# Design review: a minibinder for a Bacillota helix-turn-helix protein

The target is a helix-turn-helix protein from Bacillota, or possibly one domain of it.

Target sequence: MRKYCGIIYKKARIDANLTQEQASELLPIPKRTLSAYENGVLLPSGELVCRMIEVYNAKWLWYMHLKNNDPVGKKYLPDINLGRLSANVLRLQKEMADVYKANNSLIEVACDDEISKNEEKKWNIALKEIKELMSACISLMISN

Starting binder sequence: SEKEMRKELAKNYTIKQSKIAIKDSYEDIEFGKDHLKEELAALNKRLKRVKGDKKLEKETKQMIKEAEEEHKEHIANTKEFIKLLKKDLKKKQ

Folding the sequences together gives this model.
């Protein structure tokens, strides 16, 4: 049974121009164990993922590991877009502006320390914009 | 989707990366065969342990069916990836 997304580890290795044999020596782990991770049969530990990021120079791997293979990450982390650098910068600017437009709702709640019933819709819209800004920030940080 | 990701990877890989990916994909097919064998052995053992419990027997047989179906999908997807990689590699050479 393939419970995990293994293609992210394979992509990181291939992007680094490494065979499984070469990567297994550098991590280090047995080649069969690396195969199990890349085929989604076994989940690498957080420590090993950190080592993969170092060996493969894969800035994006930590987010994708959590988003695809951790039940908490799947549920709560935002979807991201690994587009071009220029598109990610423009998206960040747009999302900053959208949060700024929603800022009045945040200030009103902060003044009362309560979310009233007639503020719930505006509050949820503001939280949605904040989540979209978080996505844009992460996309910029981890894309090259 | 994974299918779209495979197409994009095959298109964007260098000649060296494509050759690595093709070799990996053949090895992934062999890994998958070995993994299914181990998984079925464990599930057949479970089937013996739960003998007499009709609910658990049915659940275990369903798990066997799902393992075999997942294996077929893995093989099909891996063969498609090899096809895409070879096609794009030929264009790059």

All structures and changes in binding described here are computational predictions, not laboratory measurements.

## E39L

E39L, in the binder's second helix, is predicted to impair binding relative to the starting sequence, which remains the working design. Glu39 lies against target Met1 and hydrogen bonds to its backbone. Leucine keeps the contact but cannot make the bond, and binder Glu70 loses touch with target Arg2. A nonpolar side chain may be a poor match for the target's amino terminus.

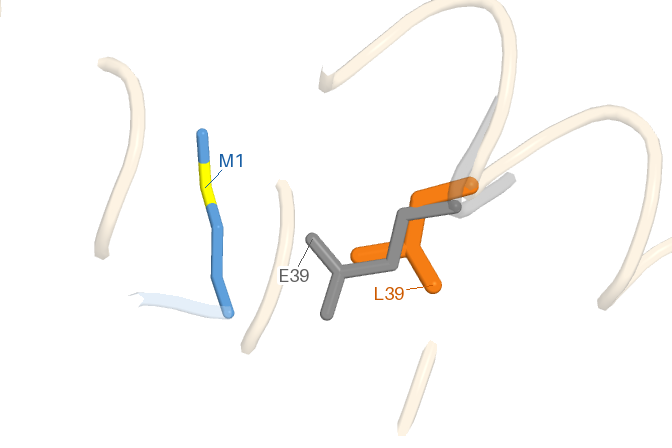
E39L near target Met1, with the old side chain in gray, the new one in orange and target residues in blue. These views use one predicted model apiece and draw its polar contacts as dashes; the text counts only contacts that most of the models share.

## E38Q

The neighboring swap E38Q is predicted to be harmless, but is not kept. Removing the charge reduces a salt bridge with target Arg32 to a glancing contact, which suggests that the bridge contributes little.

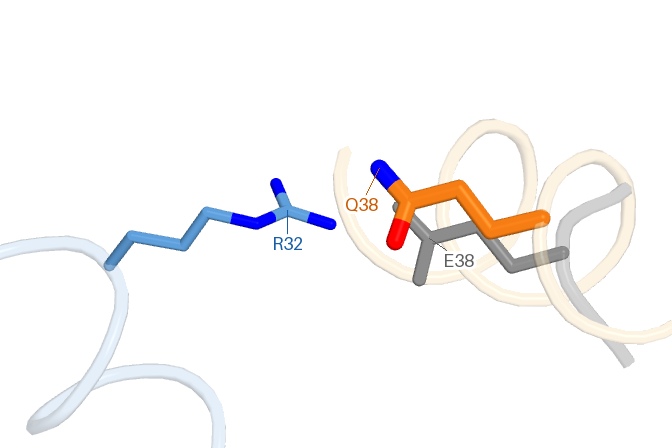
E38Q beside target Arg32.

## K16N

Predicted binding is essentially unchanged by K16N, in helix 2, and Lys16 stays. Both side chains only graze target Asn17. Elsewhere, target Glu21 gains a salbridge partner in binder Lys23 but also comes near the like-charged binder Glu27.

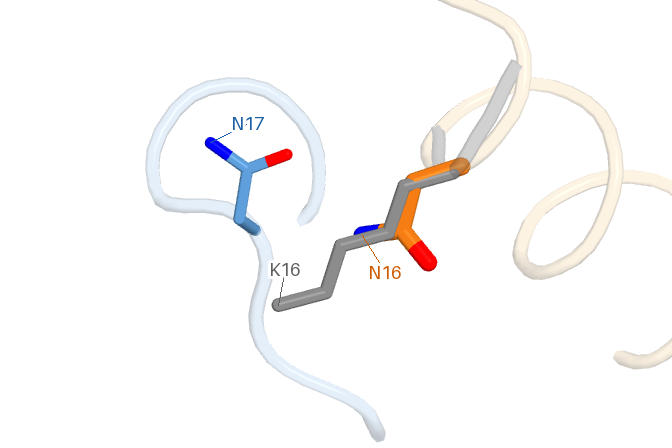
K16N beside target Asn17.

## G32S

G32S, also in helix 2, is predicted to be tolerated and is not carried forward. Glycine just reaches target Arg2, while serine makes no consistent contact. There appears to be room for a small side chain, though no benefit from it.

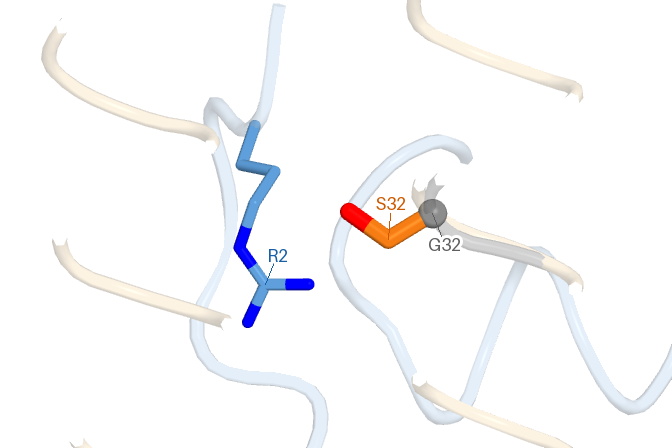
G32S with target Arg2.

## D24P

The D24P mutant is predicted to be severely damaging and is dropped. Asp24 forms a salt bridge with target Arg13, whereas the proline mutant cannot be placed reliably on the target. Proline removes the charge and probably distorts helix 2, and this swap cannot separate the two effects.

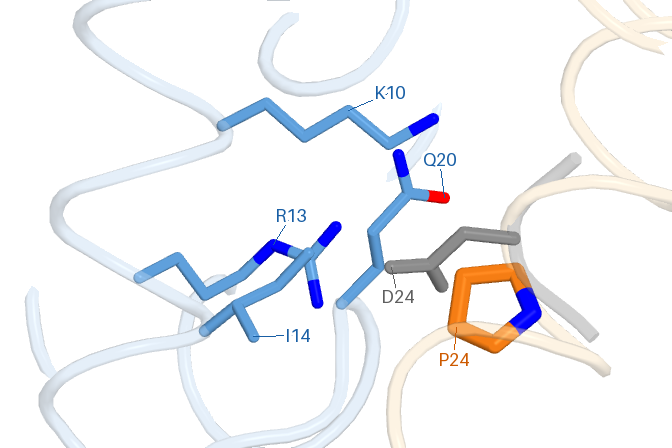
D24P with target Lys10, Arg13, Ile14 and Gln20.

## D28E

Although conservative, D28E is predicted to be harmful, so Asp28 stays. From helix 2, aspartate forms a salt bridge with target Lys10 and a hydrogen bond with target Asn39. Glutamate keeps the bridge but merely rests against Asn39, and binder Ile20 loses contact with target Thr19. The extra methylene probably carries the carboxylate out of hydrogen-bonding position.

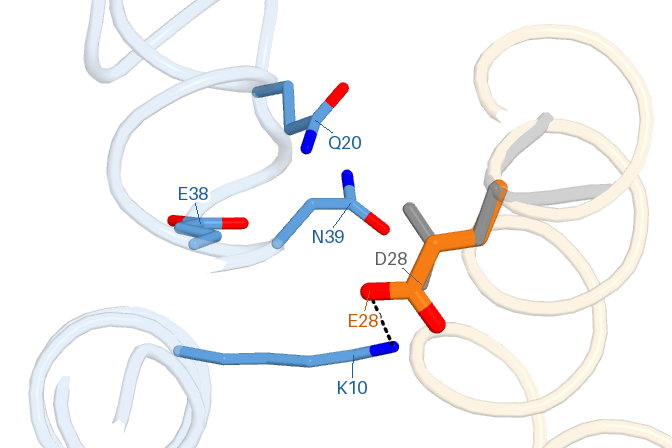
D28E among target Lys10, Gln20, Glu38 and Asn39.

## Q17L

Q17L, early in helix 2, is predicted to impair binding and is set aside. Gln17 lies against target Ile14 and hydrogen bonds to both its backbone and target Asn17. Leucine touches both residues but bonds to neither, and the contact between binder Ile20 and target Thr19 is lost. Nonpolar contact seems a poor substitute for the amide's bonds.

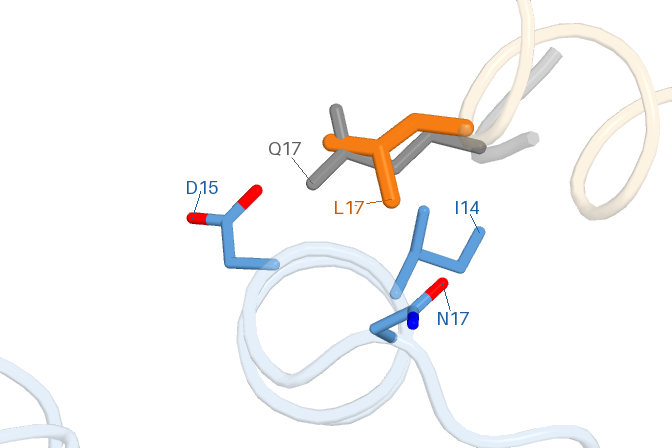
Q17L with target Ile14, Asp15 and Asn17.

## E39Q

E39Q is predicted to be neutral, and the working design keeps Glu39. Glutamine only brushes target Met1, giving up the backbone hydrogen bond. Binder His74 loses its bond to target Asn39, while binder Lys23 and Glu27 approach target Glu21. Set beside E39L, this suggests that polarity at position 39 matters more than charge or the bond to Met1.

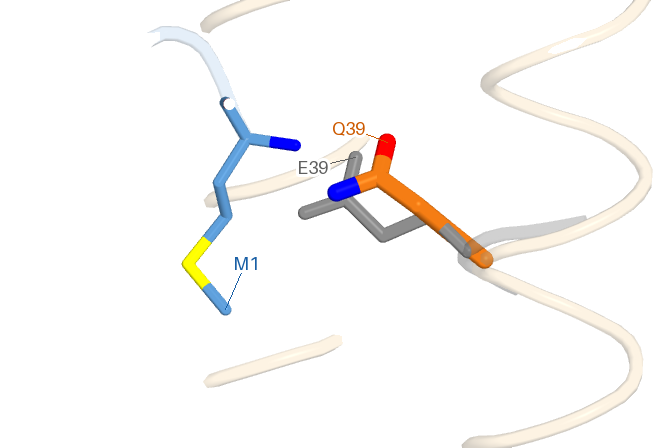
E39Q beside target Met1.

## G32K

The prediction for G32K is harmful, and glycine is retained. Where glycine made almost no contact, lysine reaches target Asn39 and hydrogen bonds to its backbone. However, binder His35 and Glu39 both lose their bonds to the backbone of target Met1, and binder Ile20 leaves target Thr19. Since serine is tolerated, lysine's length or charge may be unsettling its neighbors.

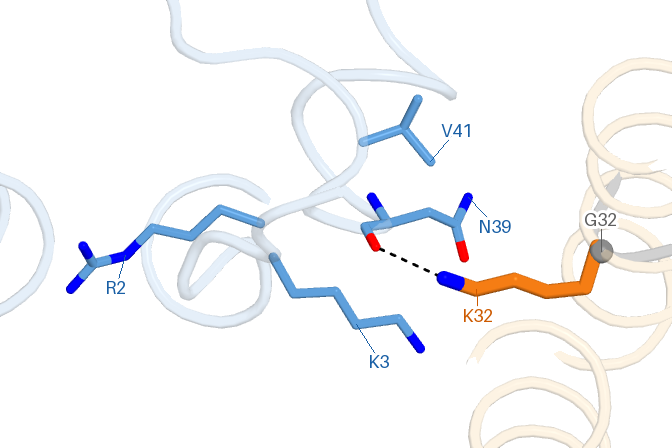
G32K with target Arg2, Lys3, Asn39 and Val41.

## T14S

T14S, in the loop between the binder's first two helices, is predicted to be harmless and is not kept. Neither side chain engages the target consistently. Binder Ile20 loses target Thr19 here too, so that loss alone is unlikely to explain the earlier harmful swaps.

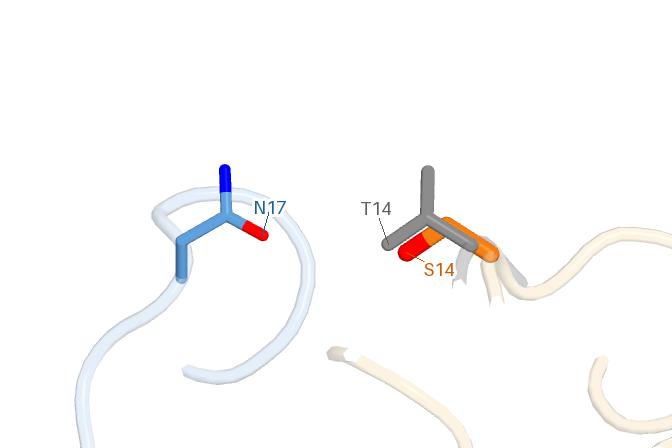
T14S with target Asn17.

## E27Y

E27Y leaves predicted binding about where it was, so Glu27 stays. This helix 2 position trades a salt bridge with target Lys31 for contacts with target Lys31 and Ser35, and binder Asp24 now touches target Gln20. The added surface may offset the lost charge pair.

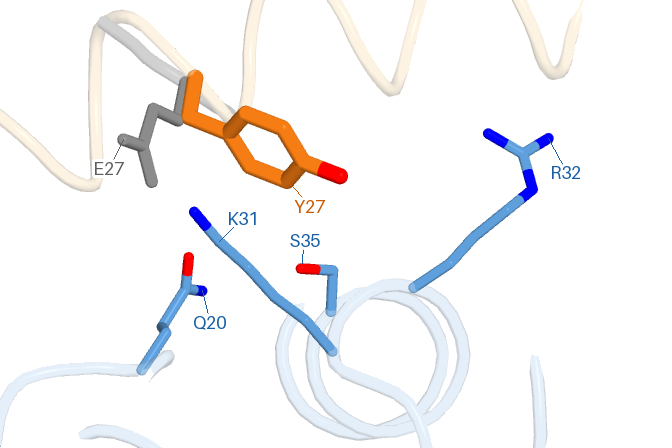
E27Y with target Gln20, Lys31, Arg32 and Ser35.

## F31Q

In the starting sequence, F31Q is predicted to be tolerated, though it is not adopted. Phe31 extends from helix 2 across target Arg32, Ser35, Ala36, Asn39 and Val41. Glutamine instead hydrogen bonds to Ser35 and the backbone of Arg32. These bonds may compensate both for the ring and for contacts lost by binder His35, Glu70 and His74.

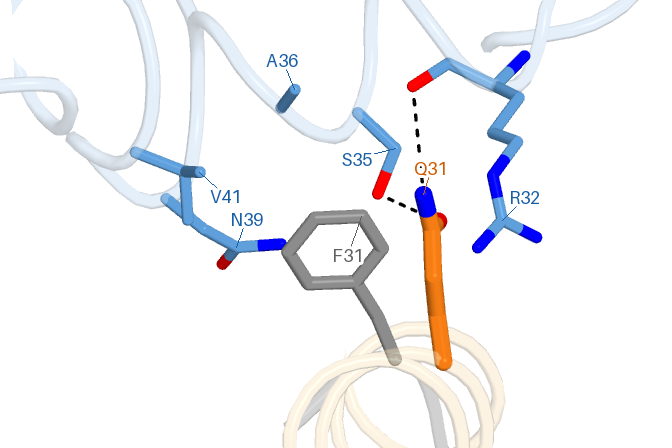
F31Q with target Arg32, Ser35, Ala36, Asn39 and Val41.

## E70W

E70W, in helix 3, is predicted to improve binding and enters the working design. Glu70 contacts target Met1 and Arg2, hydrogen bonding to the latter's backbone. Tryptophan lies against target Lys3 and Val41 instead, where its broad ring plausibly covers the valine and the nonpolar part of the lysine.

Binder Glu2 also gains contact with target Cys5. The predicted gain comes even though binder His35 and Glu39 lose their bonds to target Met1 and binder His74 leaves target Arg2.

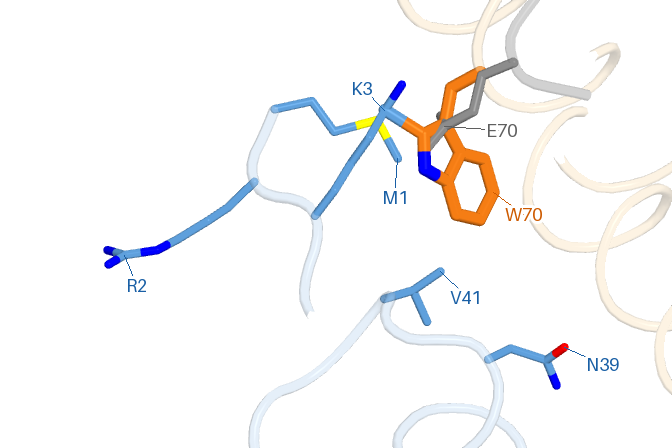
E70W among target Met1, Arg2, Lys3, Asn39 and Val41.

## I20Q

Added to E70W, I20Q is predicted to be advantageous and is carried forward. Both side chains reach from helix 2 to target Thr19, and binder Glu27 loses its salt bridge with target Lys31. These contacts do not explain the gain, although an amide may suit the polar surroundings better than isoleucine does.

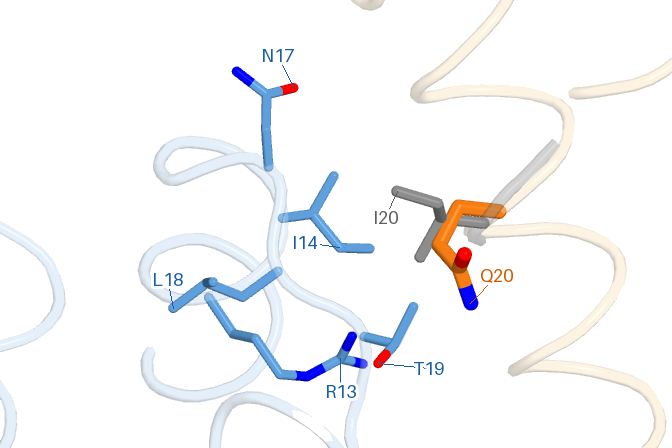
I20Q with target Arg13, Ile14, Asn17, Leu18 and Thr19.

## W70E

Restoring glutamate with W70E is predicted to be damaging, so the working design remains I20Q/E70W. Tryptophan's contacts with target Lys3 and Val41 give way to faint ones with target Met1, Arg2 and Lys3. This supports a contribution from the ring whether binder position 20 holds isoleucine or glutamine.

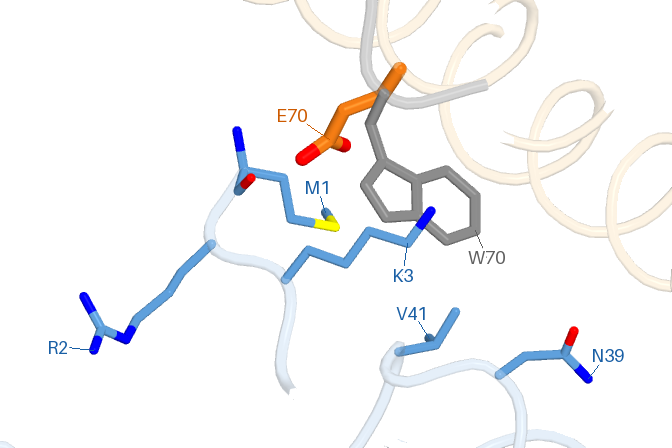
W70E among target Met1, Arg2, Lys3, Asn39 and Val41.

## F31Q on I20Q/E70W

In this background, F31Q is predicted to impair binding greatly, and Phe31 stays. The ring spans the target patch from Arg32 to Val41, and without it no dependable binding arrangement emerges, leaving no new contacts to interpret. Binder Phe31 and Trp70 both touch target Val41, so they may work together, but a role for Gln20 in the binder cannot be excluded.

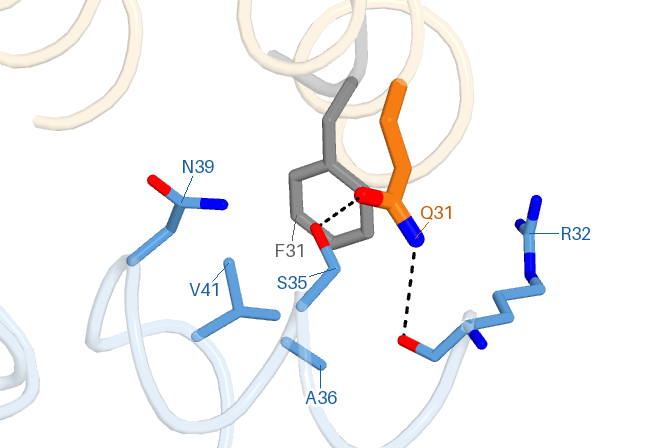
F31Q shown against target Arg32, Ser35, Ala36, Asn39 and Val41.

## E39D

Shortening the acid with E39D is predicted to be harmless, and the swap is not kept. Glu39 now only skims target Lys3, and aspartate is similarly marginal at target Met1. Binder Glu66 gains a bond to the Met1 backbone and binder Glu73 a salt bridge with Lys3. The result again fits a position that accepts several polar side chains.

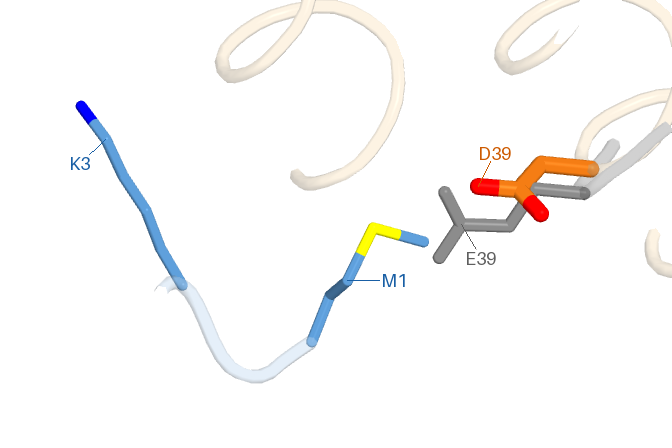
E39D with target Met1 and Lys3.

## L9M

L9M, in helix 1, is predicted to be helpful and joins the working design. Methionine touches target Ile7 and Lys11, as leucine does, but its neighbors gain contacts. Binder Glu2 meets Ile7, binder Met5 meets Lys11, and binder Tyr13 hydrogen bonds to target Asp15. The flexible, unbranched side chain may let helix 1 settle more closely against the target.

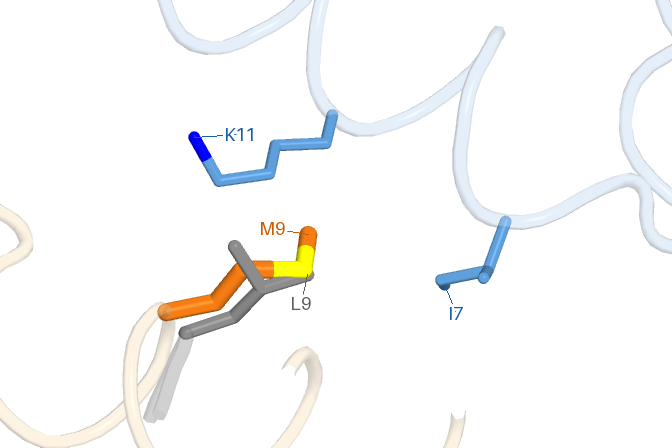
L9M beside target Ile7 and Lys11.

## L9M/I20Q/E70W

The best design of the series carries L9M/I20Q/E70W. It is predicted to bind far better than the starting sequence, and its interface is modelled with confidence.

Final binder sequence: SEKEMRKEMAKNYTIKQSKQAIKDSYEDIEFGKDHLKEELAALNKRLKRVKGDKKLEKETKQMIKEAEEWHKEHIANTKEFIKLLKKDLKKKQ

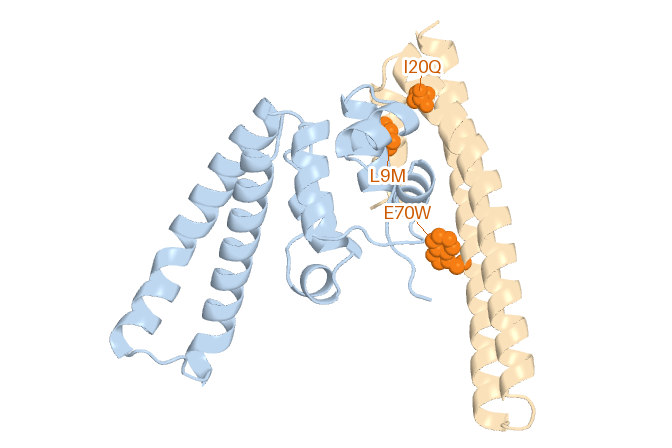
The final complex, with the target in pale blue, the binder in pale orange and side chains that differ from the start as orange spheres.

## What the target wants from a binder

The predictions favor two areas of nonpolar contact with well-fitted polar residues between them. In one, binder Met5, Met9 and Tyr13 cover target Ile7, Ile8, Lys11 and Ile14, with methionine preferred to leucine at position 9. In the other, aromatic rings at binder positions 31 and 70 share target Val41.

Between these areas, the predictions favor binder Gln17 for hydrogen bonds to target Ile14 and Asn17, Asp24 opposite target Arg13, and the short acid Asp28 for target Lys10 and Asn39. Glutamine is preferred to isoleucine at binder position 20, while position 32 is best kept small and position 39 polar. Binder positions 14, 16, 27 and 38 each accept the one alternative tested.

The choices predicted to weaken binding are proline at 24, leucine at 17 or 39, glutamate at 28 or in place of Trp70, and lysine at 32. Glutamine at 31 should also be avoided once I20Q/E70W is present, since a swap tolerated in one background can be very costly in another.